A methionine flanked by a glycine and a phenylalanine, at the end of a helix, marks this site on a UvrD-helicase domain-containing protein from Pseudomonadota. Every structure and outcome here comes from computational prediction, not measurement.

Target: MTAPDPLQISRGCIQAPAGCGKTHLIAESLKRSTVEKPILVLTHTNAAVAALRLRLDRGEVPRSNYRLATIDGWAMRMVGMFPLRSAADPSILELSNPGTDYPAIKQAALGLLQARHIDNLLEANYSRLLVDEYQDCLSAQHRIVCELARVLPTCIFGDVLQGIFDFGDIQVDWNAEVLRDFPLVSELSTPWRWNLAGAGSLGQWLLDLRPTLLRGGQIDLSTAP

Starting minibinder: MFNLVESLLDLVIFFLGGGLDDEESDDIDEEELERVMERLVRFFDRHPDKVDQFDRLFEAQLRANPRFRRRNRRRIRRFRRAFRRVRRRFRR

A model of the two together, with the target as the first chain:
């Protein structure tokens, strides 16, 4: 099977089990991209931004090929630039009450996108959108990404099993919402982390377990290599 | 956008706000500034009568958004310097 090309996906999802080369795929795609307009790359935390940037620098991916931010950080920058178009009280950007201000900022960014005031800005500045760690999205973030995808060709990356283990509640429903809006295009199937460590049979066993884990079945450890 | 000047202004505001730059720096990206100026020149080559309107709207938007103006003070100063050359080029 030919490796998927995120830059050819207009609206879809690449399922990326742990250790199967997602970051390498993102980095190689960004490296080979044309430099006419950068690719917007979104993730969820400043730590994830820092980690991905380090990996991209090590891979010698030109910084001019991409722009990296958190979804919330990107939303806050847009509202800060266009508070009137967002119908936002600029005071929410001071984060005096973070528990209410962050949701308000995301709603203002969503409104800005839905009003279509900045569609031309998005098209002029970005060639496409990649969103990493999508299993971690909350409902407001998923809606923002959906509005961006109306304007930019969009590929999301995630692994439903990582979301189950990292959270316990308040996630977008992967099968009912995420895959409806971003249909599954491919699933990465080479356990590169394990292969490079000389443990390829273990890596394949972990991948073979995924259908059982997804339906809530039991793991038989005696089958492990 | 119905108003092409406002679309161009949105692009300039985006650039001045650190737009595509995902590093924390208040210094302007000189290469991107050159590209922005080339866009402005191309637009004003076709619409030389719109230079003063753009300038008025730009300054009004900065007055209306003091947080943005404070956070991006150095970028705005550098842009104003470059934009003066554009205004002189299209002055009648």
């Amino acid at each position: 099977m030919t490796a998927p090309d995120p830059l050819q996906i207009s609206r879809g999802c690449i399922q990326a089990p742990a250790g199967c080369g997602k970051t390498h795929l993102i980095a190689e795609s960004l490296k080979r991209s044309t430099v006419e307009k950068p690719i917007l790359v979104l993730t969820h935390t400043n730590a994830a931004v820092a980690a991905l940037r380090l990996r991209l620098d090590r891979g010698e991916v030109p910084r001019s090929n991409y722009r990296l931010a958190t979804i919330d950080g990107w939303a806050m920058r847009m509202v800060g630039m266009f508070p009137l178009r967002s119908a936002a009280d600029p005071s929410i950007l001071e984060l005096s009450n973070p528990g209410t201000d962050y949701p308000a900022i995301k709603q203002a960014a969503l409104g800005l996108l839905q009003a279509r005031h900045i569609d031309n800005l998005l098209e002029a500045n970005y060639s496409r959108l990649l969103v990493d760690e999508y299993q971690d999205c909350l409902s407001a973030q998923h809606r923002i990404v959906c509005e961006l995808a109306r304007v930019l060709p969009t590929c999301i990356f995630g692994d439903v099993l990582q979301g189950i283990f990292d959270f316990g509640d308040i996630q977008v429903d992967w099968n009912a919402e995420v895959l409806r809006d971003f249909p599954l295009v491919s699933e990465l199937s080479t356990p590169w982390r394990w292969n490079l460590a000389g443990a390829g049979s273990l890596g394949q066993w972990l991948l073979d377990l995924r259908p059982t884990l997804l339906r809530g079945g039991q793991i038989d450890l005696s089958t492990a290599p | 956008m119905f108003n092409l000047v406002e679309s161009l202004l949105d692009l300039v505001i985006f650039f001045l706000g650190g737009g595509l730059d995902d590093e924390e720096s208040d210094d302007i990206d000189e290469e991107e500034l050159e590209r922005v100026m080339e866009r402005l020149v191309r637009f004003f080559d076709r619409h030389p009568d719109k230079v003063d309107q753009f300038d008025r709207l730009f300054e009004a938007q900065l007055r209306a958004n003091p947080r943005f103006r404070r956070r991006n003070r150095r970028r705005i100063r550098r842009f104003r310097r470059a934009f003066r050359r554009v205004r002189r080029r299209f002055r009648r």

Each candidate mutates the current lead, initially this minibinder, and replaces it only if predicted to bind better.

## Candidate 1

Problem: Binder Gly17 grazes target Arg77 and Met81; binder Asn65 hydrogen-bonds to target Gly80's backbone and rests against Pro83. Is Gly17Leu with Asn65Tyr predicted to be better, worse or tied?

Solution: Far worse. No reliable pose emerges. Either larger side chain might crowd the interface.

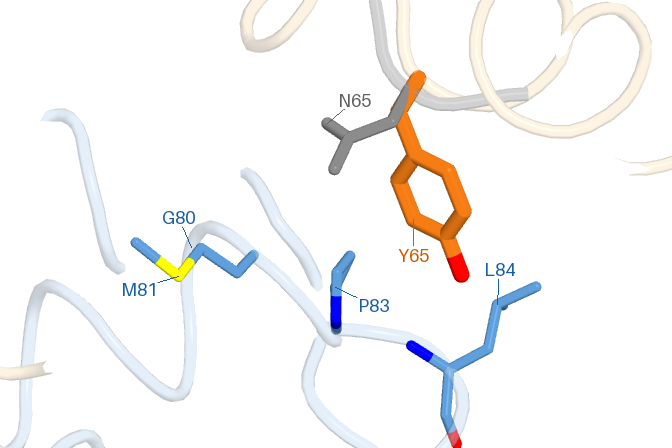
Asn65Tyr is overlaid on the earlier pose near target Gly80 and Pro83, with the old side chain gray, the new orange and target residues blue. Throughout, dashed lines are the polar contacts of just the one model drawn; some don't hold up in repeat predictions, and the text doesn't count them.

## Candidate 2

Problem: Binder Glu6 brushes target Arg85. Does Glu6Thr, paired with Asn65Tyr, help or hurt predicted binding?

Solution: It hurts greatly, leaving the pose uncertain. Tyr65, shared with the previous candidate, is suspect but not isolated.

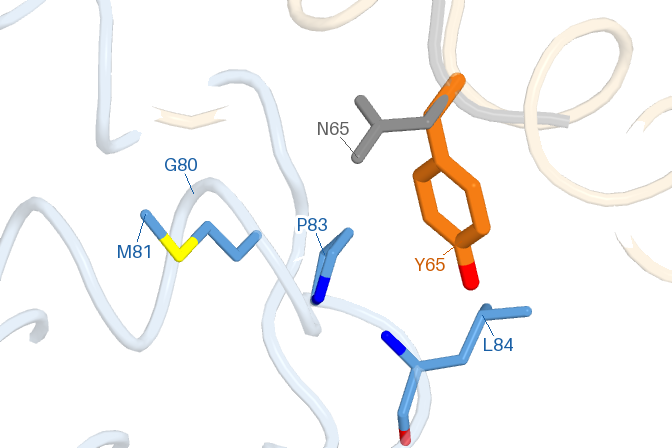
Asn65Tyr is overlaid on the earlier pose beside target Gly80, Met81, Pro83 and Leu84.

## Candidate 3

Problem: Binder Asp10 lies against target Phe82 and forms a salt bridge with Arg85. Does Asp10Tyr improve predicted binding?

Solution: No, it declines sharply, with no dependable pose. The ring gives up the charge pairing and may be too bulky.

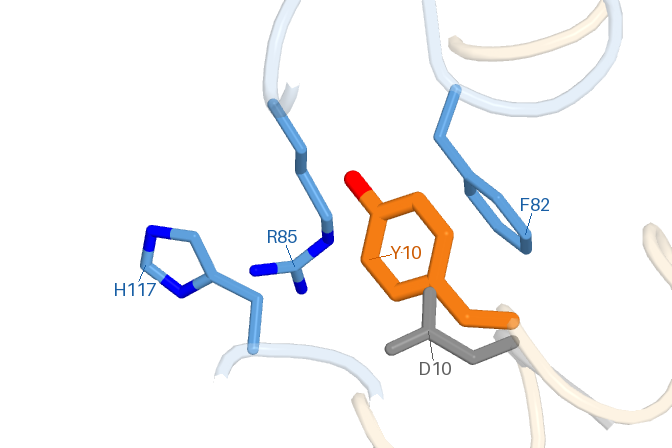
Asp10Tyr is overlaid on the earlier pose near target Phe82, Arg85 and His117.

## Candidate 4

Problem: Asp10Glu lengthens that same acid, while Asp22His replaces a loop residue skimming target Leu68. What effect is expected?

Solution: Much weaker binding. The pose is uncertain, so contacts cannot show which mutation is responsible.

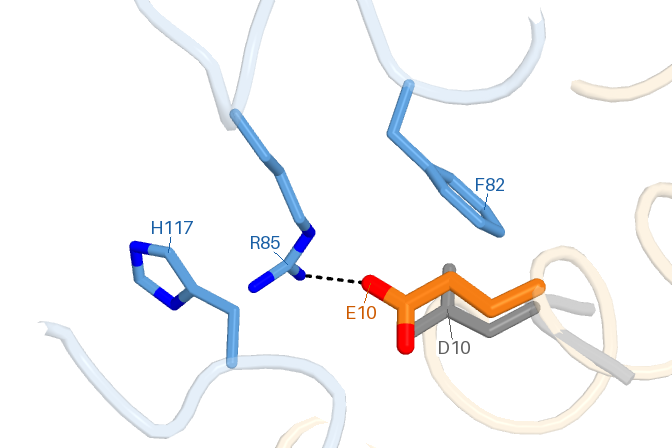
Asp10Glu is shown with target Phe82, Arg85 and His117.

## Candidate 5

Problem: Binder Leu11, in the first helix, packs against target Leu121. How does Leu11Asn compare in predicted affinity?

Solution: It outperforms the current lead and replaces it. Asn11 keeps the packing and hydrogen-bonds to target Asn125, suggesting this spot suits a polar side chain. Binder Asp21 and Glu23 also gain salt bridges to target Arg53, though binder Leu20 loses contacts.

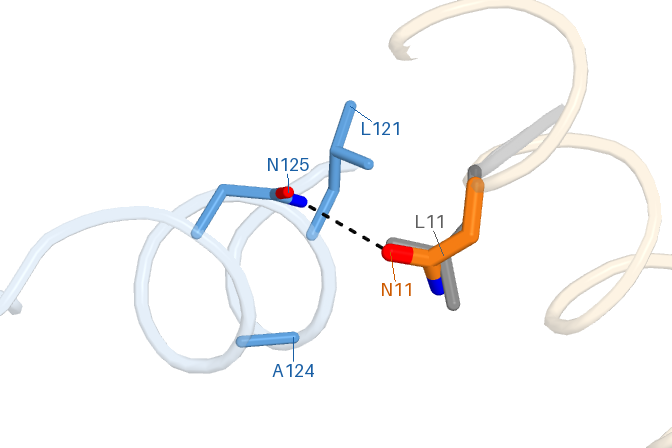
Leu11Asn is shown with target Leu121, Ala124 and Asn125.

## Candidate 6

Problem: Binder Ile13 packs against target Met81 and Phe82, while Gly17 grazes Met81. Would Ile13Met with Gly17Leu mature predicted affinity?

Solution: No, it erodes it. Leu17 reaches target Met81, but Met13 only brushes that residue and binder Phe68 loses it. The new contact apparently costs better packing.

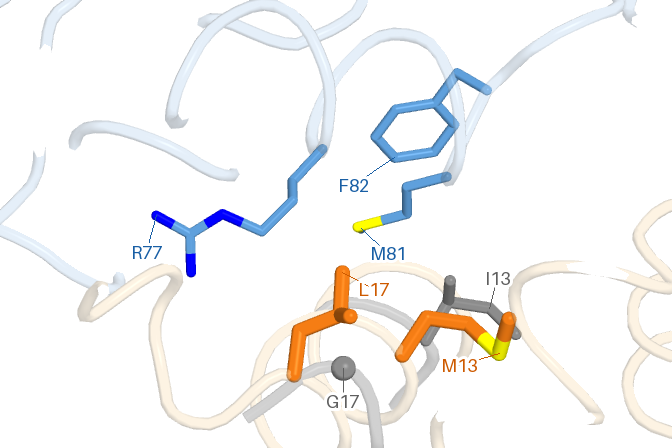
Ile13Met and Gly17Leu are shown with target Arg77, Met81 and Phe82.

## Candidate 7

Problem: Binder Gly17 grazes target Met81, Glu23 pairs with target Arg53 and Arg63, and Gln61 brushes target Met81 and Phe82. Is Gly17Ile with Glu23Asp and Gln61Asn predicted better, worse or tied?

Solution: Worse. Ile17 meets target Met81, Asp23 keeps only target Arg63, and Asn61 makes no lasting contact. Binder Ile13, Asn65 and Phe68 all lose contacts, so bulk at 17 may again displace its neighbors.

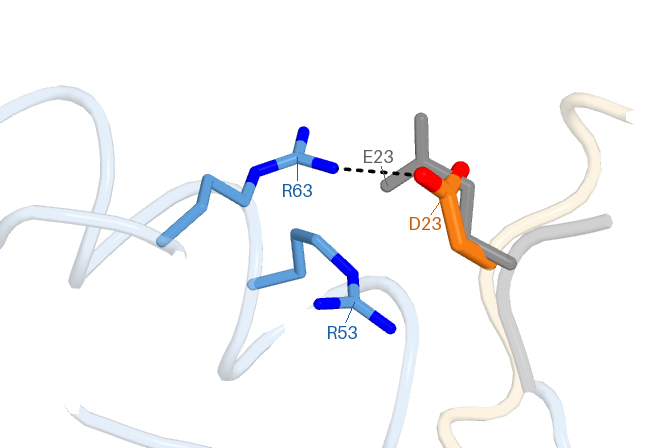
Glu23Asp is shown with target Arg53 and Arg63.

## Candidate 8

Problem: Binder Asn11 touches target Leu121 and hydrogen-bonds to Asn125. Does Asn11Ser help or hurt predicted binding?

Solution: Neither. Ser11 merely skims target Leu121 and lacks the hydrogen bond, so being small and polar may matter more than that bond.

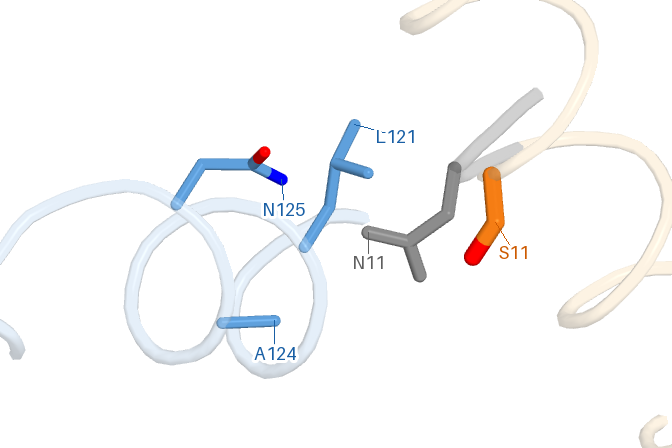
Asn11Ser is shown with target Leu121, Ala124 and Asn125.

## Candidate 9

Problem: Neither Ser7 nor Ala64, in the binder's first and third helices, steadily touches the target. Does Ser7Asp with Ala64Gly improve predicted binding?

Solution: Yes, and both carry forward. Asp7 hydrogen-bonds to target Asn120, Gly64 stays clear, and binder Arg70 gains a salt bridge with target Glu94. The added polar contacts plausibly help, though neither mutation is tested alone.

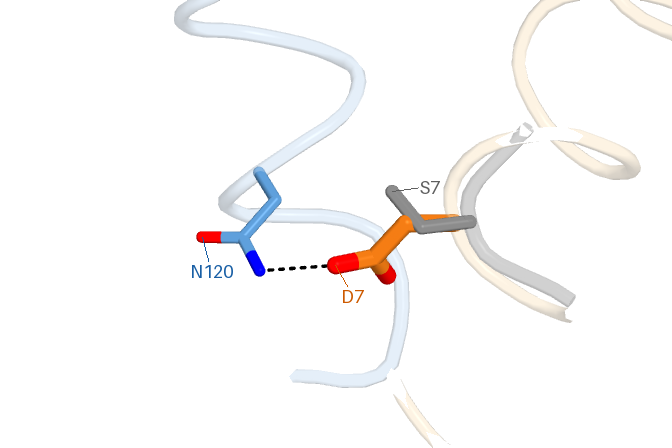
Ser7Asp is shown with target Asn120.

## Candidate 10

Problem: Binder Leu20, in the loop, now grazes target Leu68, Ala69 and Arg77. What is the expected effect of Leu20Tyr?

Solution: Essentially none. Tyr20 only brushes target Arg67 and Arg77, apparently finding no snug seat.

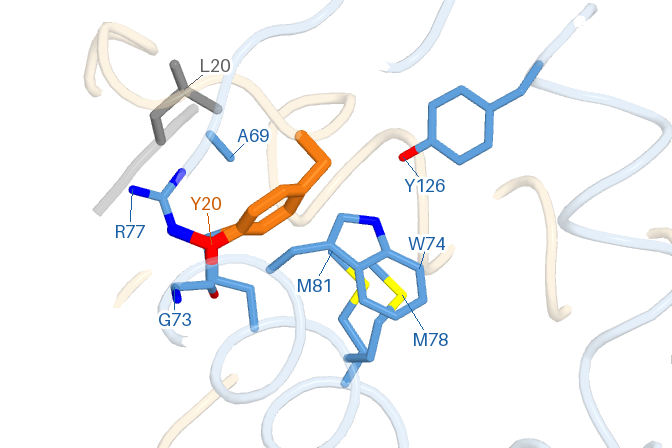
Leu20Tyr is shown near target Trp74, Arg77 and Met78, with the old binder overlaid on the new pose.

## Candidate 11

Problem: Binder Gln61 brushes target Met81 and Phe82, Phe68 packs against target Met81, and Arg70 pairs with target Glu94. How does Gln61Asp with Phe68Gln and Arg70Leu compare in predicted affinity?

Solution: It falls short. Gln68 lies against target Gly80 and Met81, but Asp61 and Leu70 lose touch, and binder Arg71 approaches target Arg77. Charge repulsion and the missing aromatic ring could both contribute.

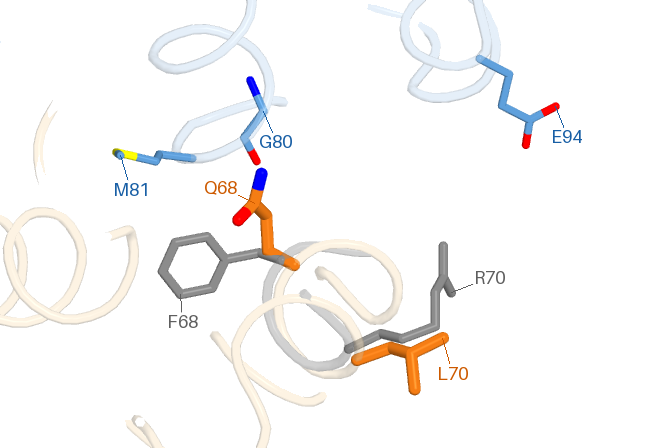
Phe68Gln and Arg70Leu are shown with target Gly80, Met81 and Glu94.

## Candidate 12

Problem: Binder Leu4 and Gly64 make no lasting target contact. Would Leu4Glu with Gly64Glu mature predicted affinity?

Solution: No, it stays flat. Glu4 remains unengaged and Glu64 packs against target Leu84, a gain perhaps offset by lost salt bridges to target Arg53 and Glu94.

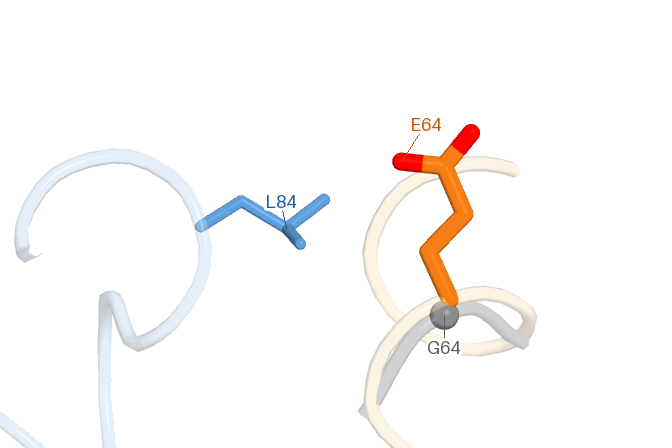
Gly64Glu is shown with target Leu84.

## Candidate 13

Problem: Binder Phe2 has no steady partner, Asp10 meets target Phe82 and Arg85, and Leu20 grazes target Leu68, Ala69 and Arg77. Is Phe2Ser with Asp10Met and Leu20Tyr predicted better, worse or tied?

Solution: Better, and all three carry forward. Ser2 stays clear, Met10 packs against target Phe82, Arg85 and Ile118, and Tyr20 against target Trp74, Arg77 and Met78. Binder Glu6 takes over the salt bridge to target Arg85. Flexible, nonpolar methionine plausibly suits these surroundings, but the credit is shared.

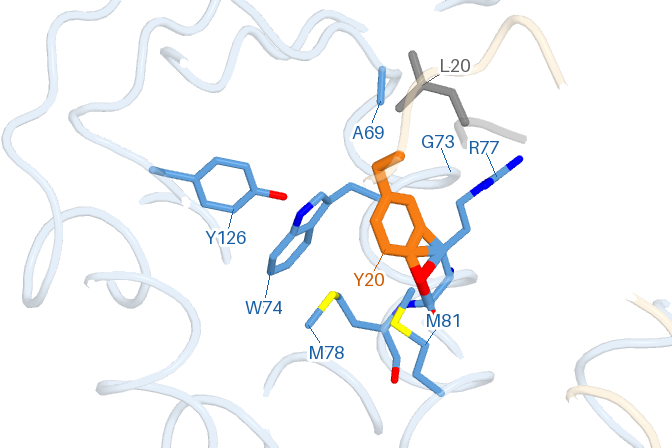
Leu20Tyr is shown with target Trp74, Arg77 and Met78.

## Candidate 14

Problem: Binder Asn11 engages target Leu121 and Asn125, while Asn65 engages target Gly80 and Pro83. Does Asn11Trp with Asn65Tyr help or hurt predicted binding?

Solution: It hurts badly. Trp11 only skims target Leu121 and Ala124; Tyr65 lies against target Pro83 and Leu84. Both asparagines' hydrogen bonds vanish and binder Asp7 leaves target Asn120, suggesting the rings disturb the fit.

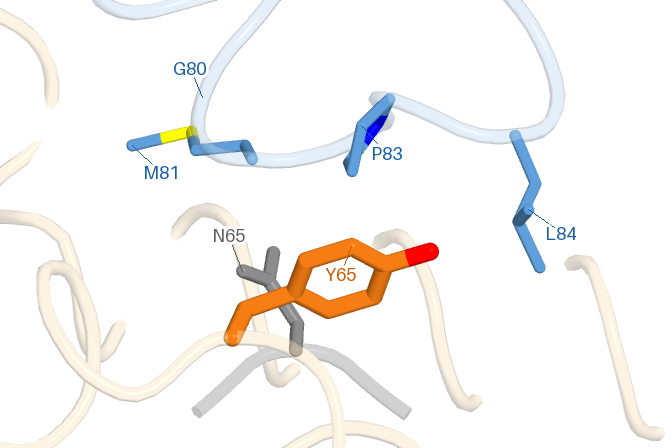
Asn65Tyr is shown with target Gly80, Met81, Pro83 and Leu84.

## Candidate 15

Problem: Binder Glu32, in the second helix, and Gly64 have no steady target partners. Does Glu32Asp with Gly64Glu improve predicted binding?

Solution: Yes, and this becomes the current lead. Asp32 stays clear, Glu64 packs against target Leu84, and binder Tyr20 and Asp22 gain contacts with target Arg67. Gly64Glu earlier tied in different company, so context seems to matter.

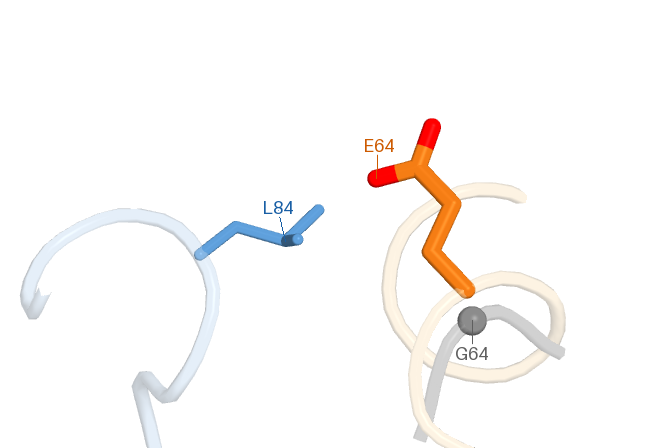
Gly64Glu is shown with target Leu84.

## Candidate 16

Problem: Binder Met10 packs against target Phe82, Arg85 and Ile118; Gly19 grazes target Arg67, Arg77 and Met81; Asp21's backbone hydrogen-bonds to target Arg77. What is expected of Met10Arg with Gly19Lys and Asp21Lys?

Solution: Greatly diminished binding. Arg10 hydrogen-bonds to target His117's backbone but sits near target Arg85, Lys19 approaches target Arg67, and Lys21 disengages. This arginine-rich surface probably repels the added positive charge.

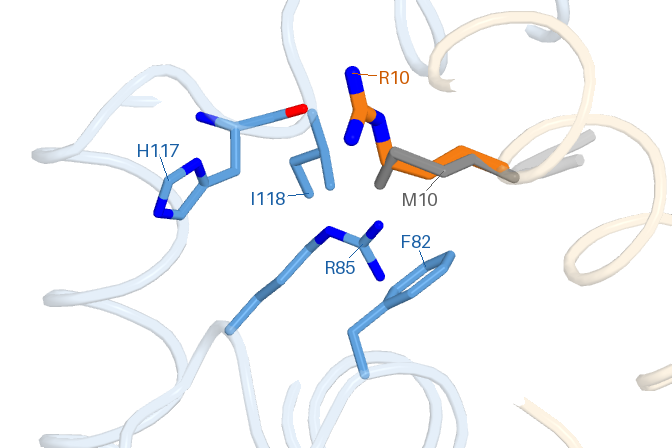
Met10Arg is shown with target Phe82, Arg85, His117 and Ile118.

## Candidate 17

Problem: Binder Tyr20's backbone hydrogen-bonds to target Arg67; Asp22 contacts target Arg53, Arg67 and Leu68; Gln61 hydrogen-bonds to target Arg85. How does Tyr20His with Asp22Phe and Gln61Met compare in predicted affinity?

Solution: It falls short. His20 adds hydrogen bonds to target Asn125, Phe22 moves to target Ala69, Trp74 and Arg77, and Met61 meets target Phe82. These gains apparently cannot repay losses that include Asp22's salt bridge with target Arg53 and Gln61's hydrogen bond.

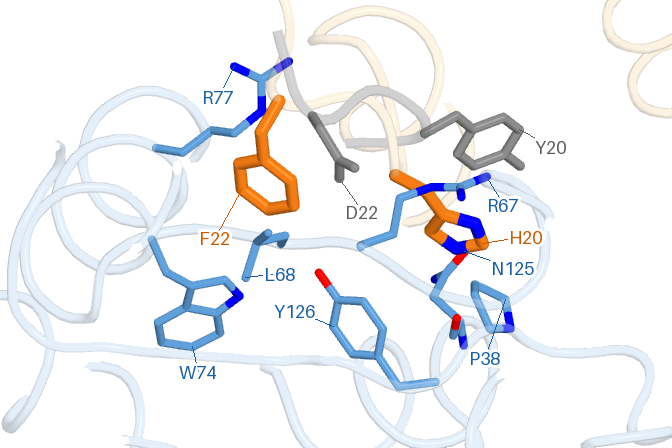
Asp22Phe and Tyr20His are shown with target Arg67, Trp74, Arg77 and Asn125.

## Candidate 18

Problem: Binder Met10 rests against target Phe82, Arg85 and Ile118. Would Met10Trp mature predicted affinity?

Solution: No, it erodes it severely. Trp10 packs against target Phe82 and Leu121, but the binder shifts, and its Glu6 and Asp7 lose target Arg85 and Asn120. Like tyrosine, tryptophan seems too bulky here.

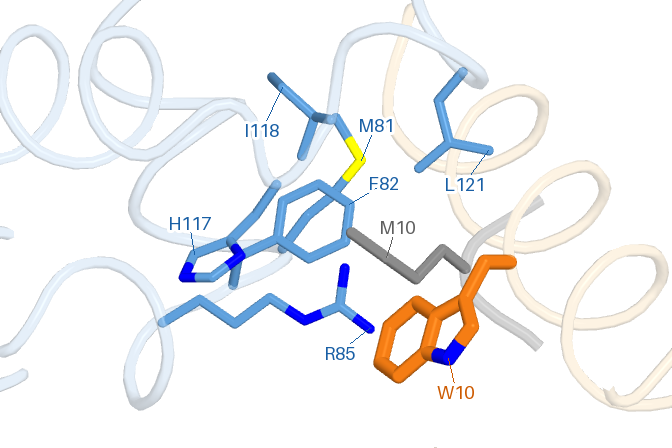
Met10Trp is shown with target Phe82, Arg85, Ile118 and Leu121.

## What this target wants

Candidate 15 is the best overall, with a confidently modelled interface and far better predicted binding than the start.

Final design: MSNLVEDLLMNVIFFLGGGYDDEESDDIDEEDLERVMERLVRFFDRHPDKVDQFDRLFEAQLRENPRFRRRNRRRIRRFRRAFRRVRRRFRR

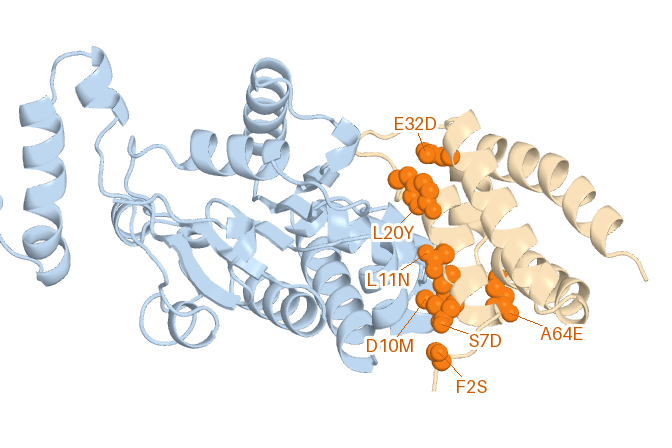
The final complex shows the target in pale blue, the binder in pale orange and side chains changed from the start as orange spheres.

The predictions favor a nonpolar center, with binder Ile13, Phe14 and Phe68 around target Met81, and flexible Met10 against target Phe82 and Ile118. Around it they favor compact polar residues: binder Asp7 at target Asn120, asparagine or serine at 11 near target Leu121, and Asn65 at target Gly80's backbone. Binder Glu6, Asp22 and Glu23 supply acids for target Arg85, Arg53 and Arg63 respectively, while the loop's backbone hydrogen-bonds to target Arg67 and Arg77.

The predictions most clearly disfavor large rings at binder position 10. On evidence from combined mutations only, they also disfavor tyrosine at 65, tryptophan at 11, bulk at 17, and positive charges facing the target's arginines.